Mutating an antibody Fv against rubrerythrin

Target, rubrerythrin from Bacillota (possibly a single domain of the protein): MASQKLLDLIIEAMKDERHDRKKYKLMMEMTKSDLVRNQIRFAYIDEGIHYKMFRQIYFELTGKWIDVVRPPVKLAPTLIGNVKTSIDGELAAVEMYREIRSMLTLRSQRDRLFRIITDEQEHATRFVYVYSILK

Starting Fv: VH: QVQLVESGGGVVQPGRSLRLSCAASGFTFSVYEMHWVRQAPGKGLEWVAVISSDGDKKYSVDSVKGRFTISRDNSKNTLFLQMNSLRAEDTAVYYCAKVKSVVTPDDAMDVWGQGTTVTVSS VL: QSVLTQPPSVSAAPGQKVTISCSGSSSNIVGDDVSWYQQLPGTAPKLLIYDDDDRPSGIPDRFSGSKSGTSTTLGITGLQTGDEADYYCGTRDDDLKGWVFGGGTKLTVL

Folding the sequences together gives this model.
Amino acid sequence: MASQKLLDLIIEAMKDERHDRKKYKLMMEMTKSDLVRNQIRFAYIDEGIHYKMFRQIYFELTGKWIDVVRPPVKLAPTLIGNVKTSIDGELAAVEMYREIRSMLTLRSQRDRLFRIITDEQEHATRFVYVYSILK
Amino acid sequence: QVQLVESGGGVVQPGRSLRLSCAASGFTFSVYEMHWVRQAPGKGLEWVAVISSDGDKKYSVDSVKGRFTISRDNSKNTLFLQMNSLRAEDTAVYYCAKVKSVVTPDDAMDVWGQGTTVTVSS
Amino acid sequence: QSVLTQPPSVSAAPGQKVTISCSGSSSNIVGDDVSWYQQLPGTAPKLLIYDDDDRPSGIPDRFSGSKSGTSTTLGITGLQTGDEADYYCGTRDDDLKGWVFGGGTKLTVL
Repeated sequence: MASQKLLDLIIEAMKDERHDRKKYKLMMEMTKSDLVRNQIRFAYIDEGIHYKMFRQIYFELTGKWIDVVRPPVKLAPTLIGNVKTSIDGELAAVEMYREIRSMLTLRSQRDRLFRIITDEQEHATRFVYVYSILK
Repeated sequence: QVQLVESGGGVVQPGRSLRLSCAASGFTFSVYEMHWVRQAPGKGLEWVAVISSDGDKKYSVDSVKGRFTISRDNSKNTLFLQMNSLRAEDTAVYYCAKVKSVVTPDDAMDVWGQGTTVTVSS
Repeated sequence: QSVLTQPPSVSAAPGQKVTISCSGSSSNIVGDDVSWYQQLPGTAPKLLIYDDDDRPSGIPDRFSGSKSGTSTTLGITGLQTGDEADYYCGTRDDDLKGWVFGGGTKLTVL
């Protein structure tokens, strides 16, 4: 039986994934550089996949489908400002998703969280690379 | 003023070919993905094809694959649909449409042309 | 058979509220942005809603979008006779690797 804390964290993860997907879409519109846009696009695509994965795990734990309202997205005035806040957000997600993974018991669920966690770390790395290009 | 204007429609016999054109103006055509969408008389919208901004990636609905080819000439701000081996079921109004943003092909279509009519009949 | 299922028609009186549903699957609506299109008789489609619930400039706030699971809904309040049109949902489908539209819903304002 899944704890309420685990379920609440999964809901927060789903909100973060929807929020970040919209944010990254808007960030891609702030540049004409294909190189920069392609780095952001990797994160954009993964956020949609991660939402579906958290949604599936929630169903596996509860027998019920849930979806979330996308939180409002507020951008910094510049692309480089949004890249900086995205690095922080991705690293915070790594920490929260490790806590979620620590509370999962099925190997298949834990393996999916490992994929999501390593993807969030990859995104932070890509945004640091983008920061170095824009600097 | 953002505008798309289709041309090249007409009445043709089955098995023949037509080439549709879509002239774009009022925006930077070369950075946007473009679609063709068709609508048979009295029917709903059916997506036909999409092309990436640089023209390198193309996708189409299975029913037209191998017969229709989407292409673009960014130097002339023109989108094309080459339609070969036309069938009666290809009879429709054909619209070109611009995606709203320069992101992925999953973006909404924010500007549509008024359409050009293709009639395939014996 | 459309990949996205819409009711074929809905109707309501001027000033009332109506909703139009669009049912899909996990290969489309769940993970992809949904848009809604209005087609007035004899005209090209017009974008009403994008990214599930956003409105383009010039679309009044009496048009709204929402998404839950494999389903999405267009809401229209304060119905006017000029809203009489066909309405389509659309989104990308991961399995088909392309775009899909619903079958369309005819709105009649009585």

The site was a mostly helical, strongly basic surface that included R18, R21, K22, K25, K52 and R55, with R70 on a loop. Target residues carry no prefix here. Binder residues carry H: for the heavy chain or L: for the light chain, and are numbered sequentially along each.

In the starting design, aspartates from all three light-chain CDRs formed salt bridges with this surface. CDR-H3 added a salt bridge from H:D107 to K25 and a hydrogen bond from H:S101 to E29, and rested against K25, M28 and Y44. All structures and outcomes described here were model predictions, not experimental results. Each candidate was made from the reference, the best design at that point, and compared with it.

Candidate 1 was L:D51->E, and it was predicted to bind the target worse than the starting design. In CDR-L2, L:D51 had formed salt bridges with both K22 and K25. Glutamate kept the charge and added one methylene, so the loss suggested that the reach of the side chain mattered. The variant could not be placed reliably on the target, which left that idea unchecked. L:D51 was kept.

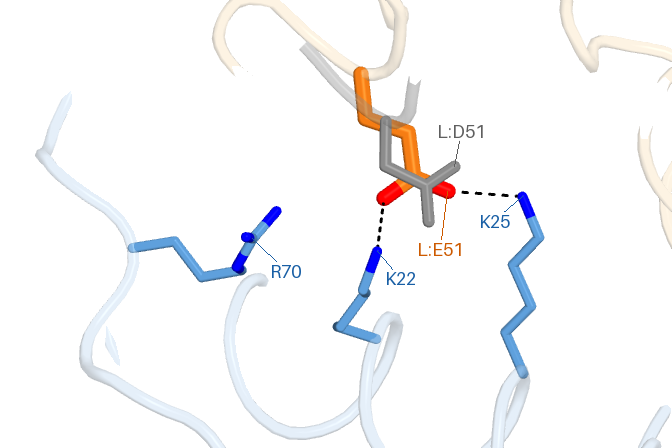
L:D51->E with target K22, K25 and R70, showing the old side chain in gray, the new one in orange and target residues in blue. In every panel, a dashed line is a polar contact in that particular model; the text counts only contacts that most of the models share.

Candidate 2, H:V31->E + L:D53->E, left the Fv a far stronger predicted binder. In CDR-H1, neither valine nor glutamate at H:31 held a steady contact with the target. In CDR-L2, L:53 formed a salt bridge with R70 both before and after. An extra negative charge may have suited the basic site at a distance, and the longer acid may have met R70 more comfortably, but the gain could not be assigned to either mutation. Both entered the new reference.

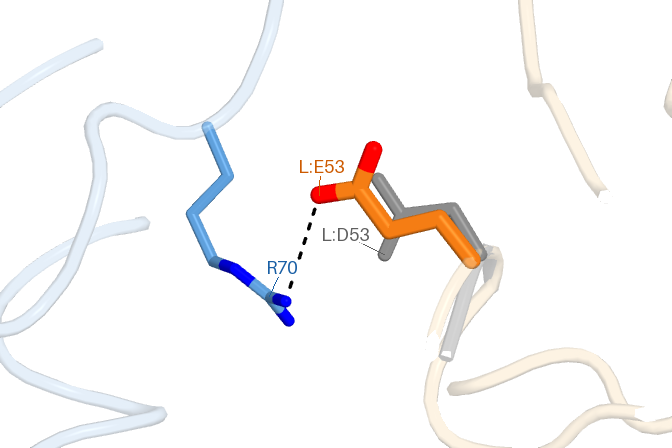
L:D53->E with target R70.

With L:D33->A, candidate 3 was expected to bind far less tightly. L:D33 in CDR-L1 had bridged R21 and K25, whereas alanine only grazed R21. R70 also lost its backbone hydrogen bond with L:D51 and its salt bridge with L:D54. New packing of H:P105 on Y44 and a backbone hydrogen bond between L:G31 and R21 did not compensate. Removing a carboxylate from between two positive side chains was the likely cost, and the mutation was dropped.

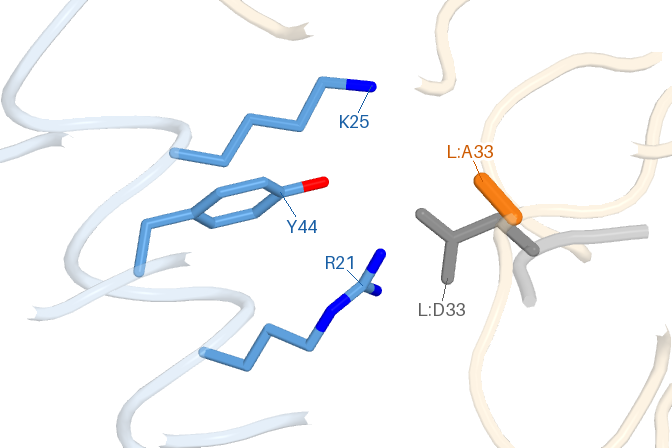
L:D33->A with target R21, K25 and Y44.

Candidate 4, L:D33->S + L:D54->E, was judged likely to bind far less avidly than the reference. L:D33 had paired with R21 and K25, and L:D54 in CDR-L2 with K22 and R70. No dependable model of the new complex emerged. Serine, like alanine, removed the charge at L:33, so the result agreed with candidate 3, although the longer acid at L:54 could also have contributed. Neither mutation was kept.

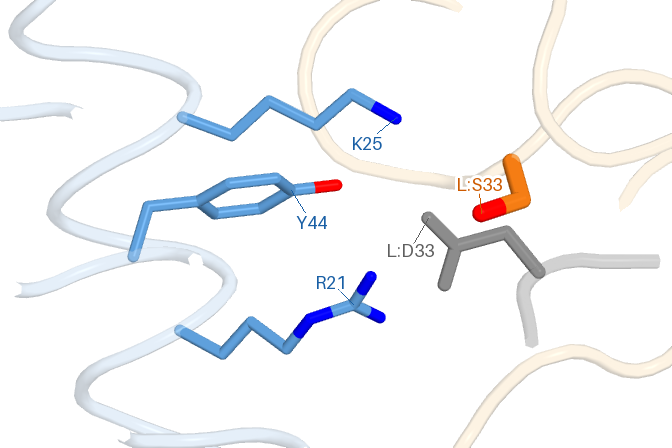
L:D33->S with target R21, K25 and Y44.

Candidate 5, H:T104->V, was a probable improvement in modelled binding. Threonine at this CDR-H3 position had packed against Y44. Valine, similar in shape but with a methyl in place of the hydroxyl, lay against both Y44 and K25, and the neighbouring H:V103 picked up contact with E29. A nonpolar group plausibly fitted better between an aromatic ring and the hydrocarbon stem of a lysine. The gain came even though the L:D33 salt bridge to K25 was missing from this model. H:V104 was carried forward.

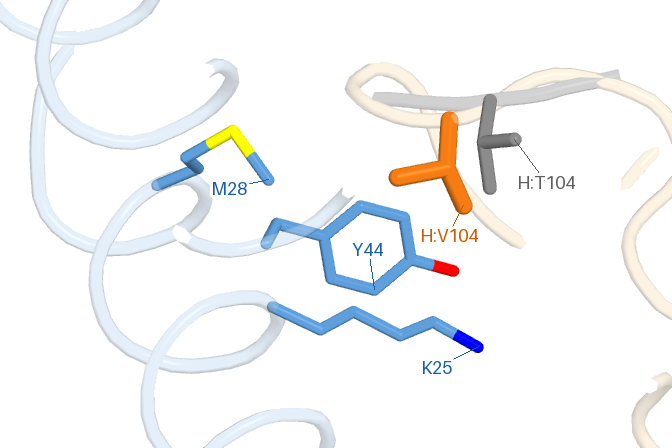
H:T104->V with target K25, M28 and Y44.

Candidate 6, L:D32->N, was compared with the reference, and its predicted binding was better. The mutation replaced a CDR-L1 acid with a neutral amide of similar size. Neither residue touched the target consistently, so the contacts did not explain the gain. The result did caution against assuming that a basic site rewards negative charge everywhere. L:N32 joined the reference.

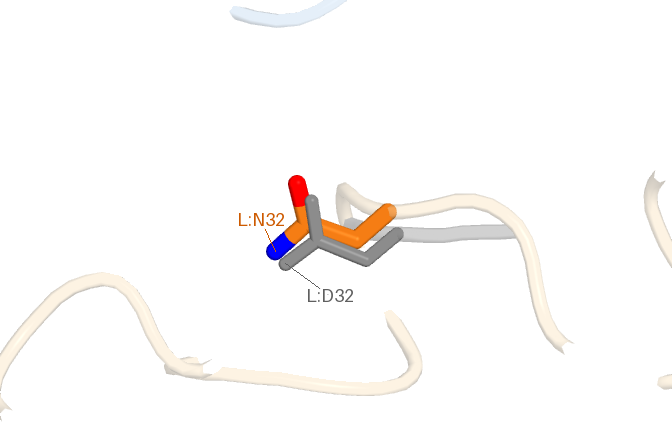
L:D32->N, with no target residue near enough to draw.

Candidate 7 was H:V104->P + L:E53->D, and it was predicted to bind far worse. Proline gave up the packing of H:V104 on K25 and Y44, and aspartate lost both the packing and the salt bridge that L:E53 had made with R70. H:V103 also lost its contacts with R37 and R41, and L:D54 its bridge to R70. Proline restricts the backbone and may have reshaped CDR-H3, while the shorter acid may have held R70 less well. The two effects could not be separated, and the reference stood.

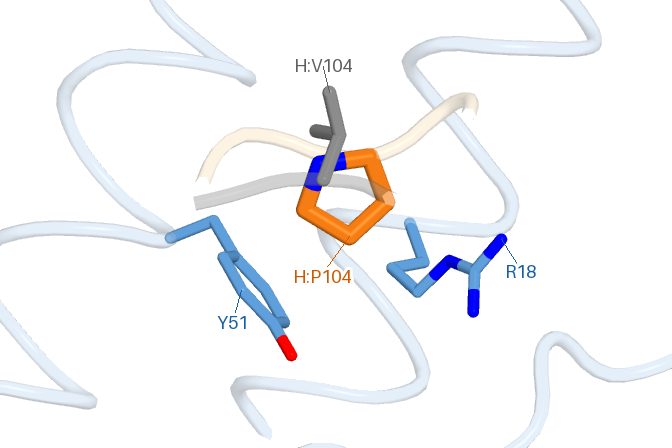
H:V104->P with target R18 and Y51, the old binder laid onto the new pose.

Candidate 8, H:E31->S, left the Fv a weaker binder in the prediction. Neither side chain had a stable partner on the target, so no lost contact accounted for the drop. A longer-range attraction between glutamate and the basic surface would fit both this result and candidate 2, where glutamate had replaced a neutral valine. H:E31 stayed.

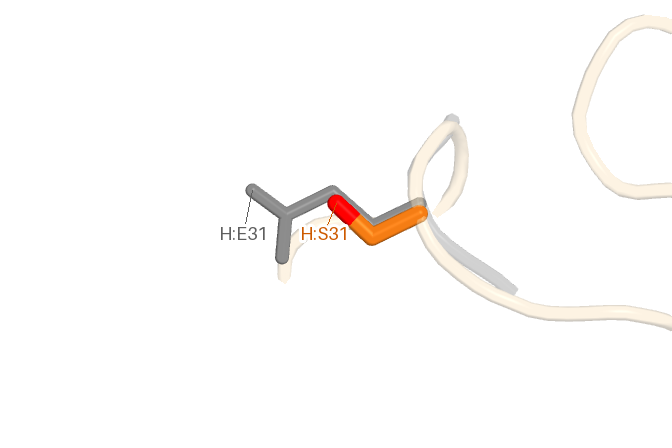
H:E31->S, with no target residue close enough to show.

With H:V103->I + L:S26->F, candidate 9 was expected to bind much less tightly. H:V103 had sat against M28, E29 and R37 and made a backbone hydrogen bond with R41. Isoleucine retained only M28. In CDR-L1, phenylalanine leaned on K52 but lacked the backbone hydrogen bond that L:S26 had made there, and L:E53 stopped packing against R70. Both replacements were larger and may have disturbed a close fit, though neither was tested alone. Both were discarded.

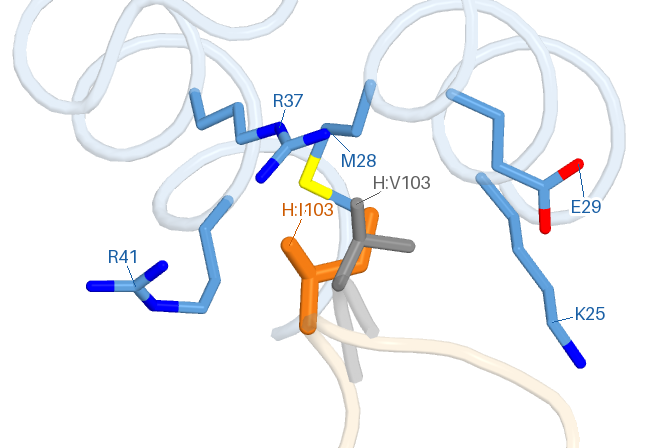
H:V103->I with target K25, M28, E29, R37 and R41.

Candidate 10, L:D51->W, was predicted to bind less avidly than the reference. Aspartate had provided salt bridges to K22 and K25 and a backbone hydrogen bond with R70. Tryptophan instead lay across K22, K25 and E29. L:E53 gained a bridge to K22 and H:P105 reached Y44, but H:D107 lost its bridge to K25, H:V103 left E29, and H:V104 left Y44. Aromatic packing appeared to be a poor exchange for charge pairing with the two lysines, and L:D51 remained.

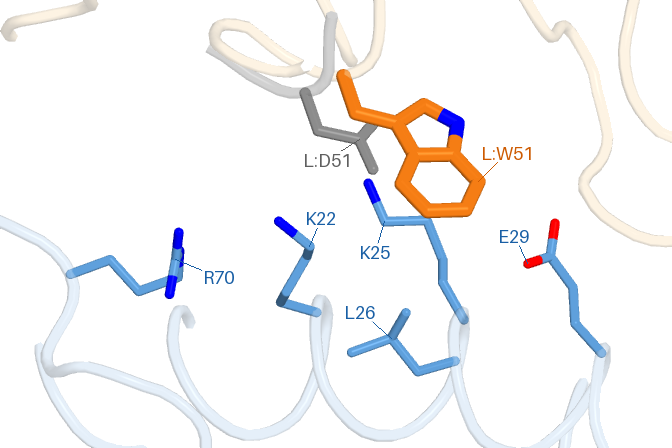
L:D51->W with target K22, K25, L26, E29 and R70.

Candidate 11, H:V103->Y + L:V30->Y, came out as a large impairment in computed binding. H:Y103 packed and hydrogen-bonded with R37 but gave up the valine's contacts with M28, E29 and R41. In CDR-L1, L:V30 had rested on Y51 and R55, and tyrosine kept R55 while trading Y51 for W65. The backbone hydrogen bonds of L:S26 with K52 and L:D51 with R70 disappeared, as did the packing of L:E53 on R70. Such scattered losses suggested that one or both rings had shifted the Fv on the site. The pair was not kept.

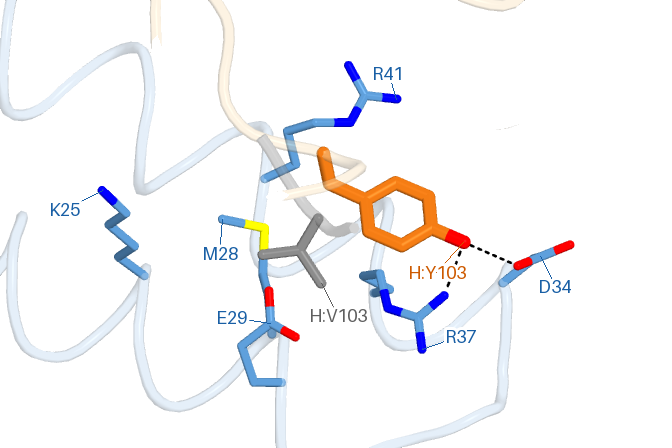
H:V103->Y with target K25, M28, E29, D34, R37 and R41.

Candidate 12, H:D56->S, was set against the reference, and its predicted binding was about equivalent. This CDR-H2 position made no lasting contact as either aspartate or serine, and its charge seemed to matter little. The reference kept H:D56.

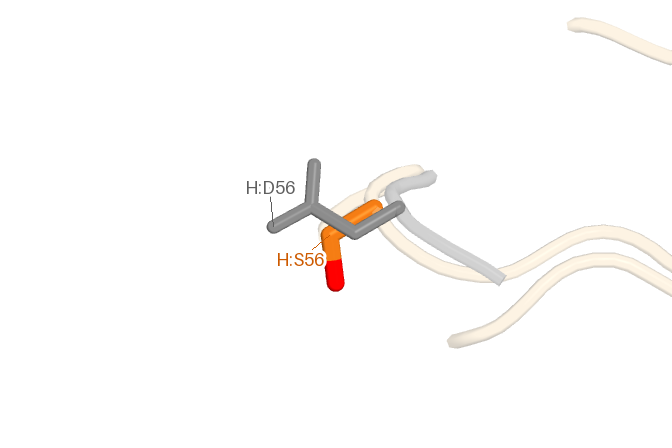
H:D56->S, with no target residue within drawing distance.

Candidate 13 was L:G31->I, and in the model it bound the target worse. Glycine in CDR-L1 had only brushed R21 and K52. Isoleucine added a light touch on G48 without any firm packing, and L:D94 in CDR-L3 lost its salt bridge to K52. The branched side chain may have crowded that lysine, or the loop may have needed the backbone freedom of glycine. L:G31 was retained.

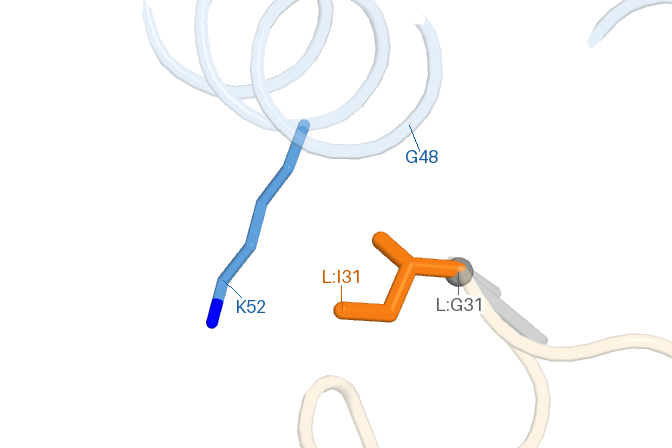
L:G31->I with target G48 and K52.

Candidate 14, L:D51->Y, left the Fv a far weaker predicted binder. Tyrosine could not reproduce the aspartate's salt bridges to K22 and K25, and the modelled complex was too uncertain for its contacts to be read. Glutamate, tryptophan and tyrosine had all done worse here, which pointed to a need for both negative charge and a short side chain. The reference was unchanged.

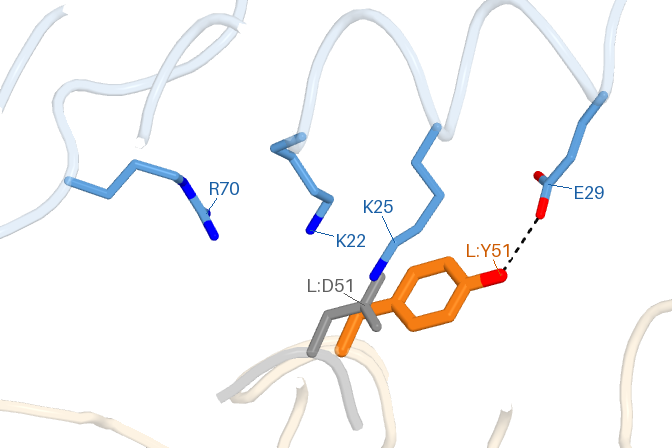
L:D51->Y with target K22, K25, E29 and R70.

With L:W99->G, candidate 15 was expected to bind more tightly. Neither residue at this CDR-L3 position engaged the target steadily. The new contacts were on the heavy chain, where H:E31 formed a salt bridge with K32 and H:S101 regained the hydrogen bond to E29 seen in the starting design. This end of CDR-L3 usually lies against the heavy domain, so removing a large ring may have let the heavy-chain loops settle differently. L:G99 was carried forward.

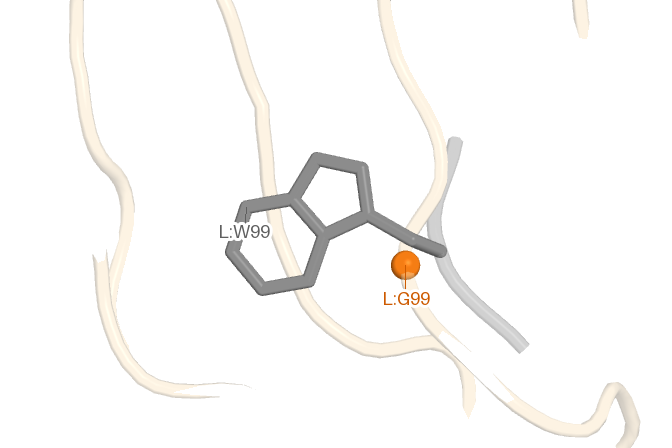
L:W99->G, with no target residue near enough to appear.

Candidate 16, H:D107->E, was predicted to bind less avidly than the reference. Both acids formed the salt bridge from CDR-H3 to K25, so the contacts offered no explanation. The longer side chain may have been harder to accommodate at a lysine shared with light-chain acids. H:D107 was kept.

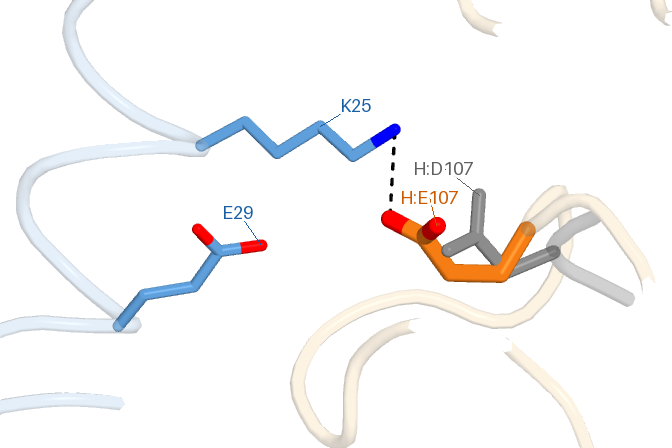
H:D107->E with target K25 and E29.

Candidate 17, L:Y50->A, was a probable impairment of modelled binding. This framework tyrosine beside CDR-L2 had made only glancing contact with K22, and alanine made no steady contact. Nearby, L:D51 no longer packed against K25, nor L:E53 against R70, although L:G31 gained a backbone hydrogen bond with R21. The ring may have served mainly to support the acidic loop. The mutation was dropped.

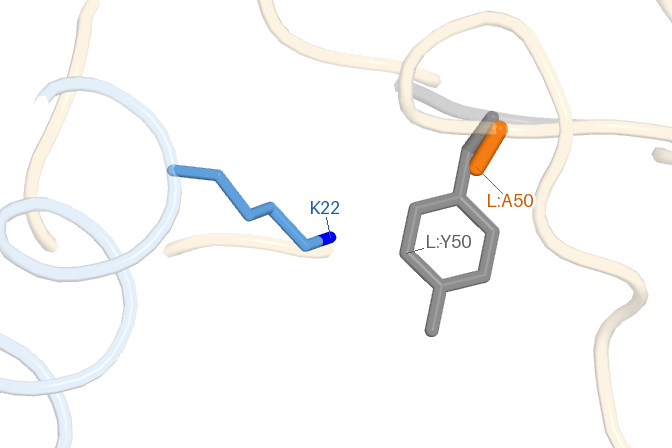
L:Y50->A with target K22.

The best design overall was candidate 15, which carried H:V31->E + H:T104->V + L:D32->N + L:D53->E + L:W99->G. It was predicted to bind far better than the starting Fv, and its interface was modelled with confidence.

Final Fv: VH: QVQLVESGGGVVQPGRSLRLSCAASGFTFSEYEMHWVRQAPGKGLEWVAVISSDGDKKYSVDSVKGRFTISRDNSKNTLFLQMNSLRAEDTAVYYCAKVKSVVVPDDAMDVWGQGTTVTVSS VL: QSVLTQPPSVSAAPGQKVTISCSGSSSNIVGNDVSWYQQLPGTAPKLLIYDDEDRPSGIPDRFSGSKSGTSTTLGITGLQTGDEADYYCGTRDDDLKGGVFGGGTKLTVL

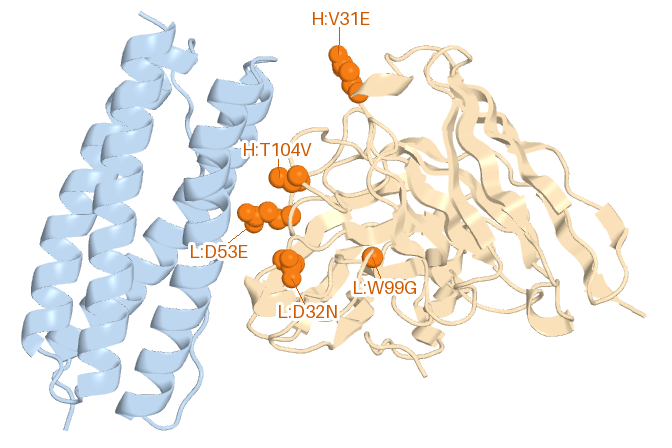
The whole final complex, with the target in pale blue, the binder in pale orange and side chains that differ from the start as orange spheres.

Taken together, the predictions favored precisely placed acids against this basic site. In the final model L:D33, L:D51 and H:D107 converged on K25, with L:D33 also bridging R21 and L:D51 also bridging K22. Aspartate outranked every replacement tried at these positions, including glutamate at L:51 and H:107. Around them, L:E53 paired with R70, L:D54 with K22 and R70, and H:E31 with K32. L:D52 and L:D94 paired with R18 and K52 respectively, but were never varied. Acids without a steady partner were less predictable: removing the charge helped at L:32, made little difference at H:56, and hurt at H:31 even before its bridge appeared.

For packing, the predictions favored compact nonpolar side chains: H:V104 against K25 and Y44, H:V103 against M28, E29 and R37, and L:V30 against Y51 and R55. Only the H:104 preference was isolated by a single mutation. The models also preferred glycine at L:31 and L:99, and tyrosine at L:50. They disfavored neutral residues at L:33, larger residues at L:51 and a longer acid at H:107. On the weaker evidence of paired mutations, they also argued against proline at H:104 and added bulk at H:103, L:26 or L:30.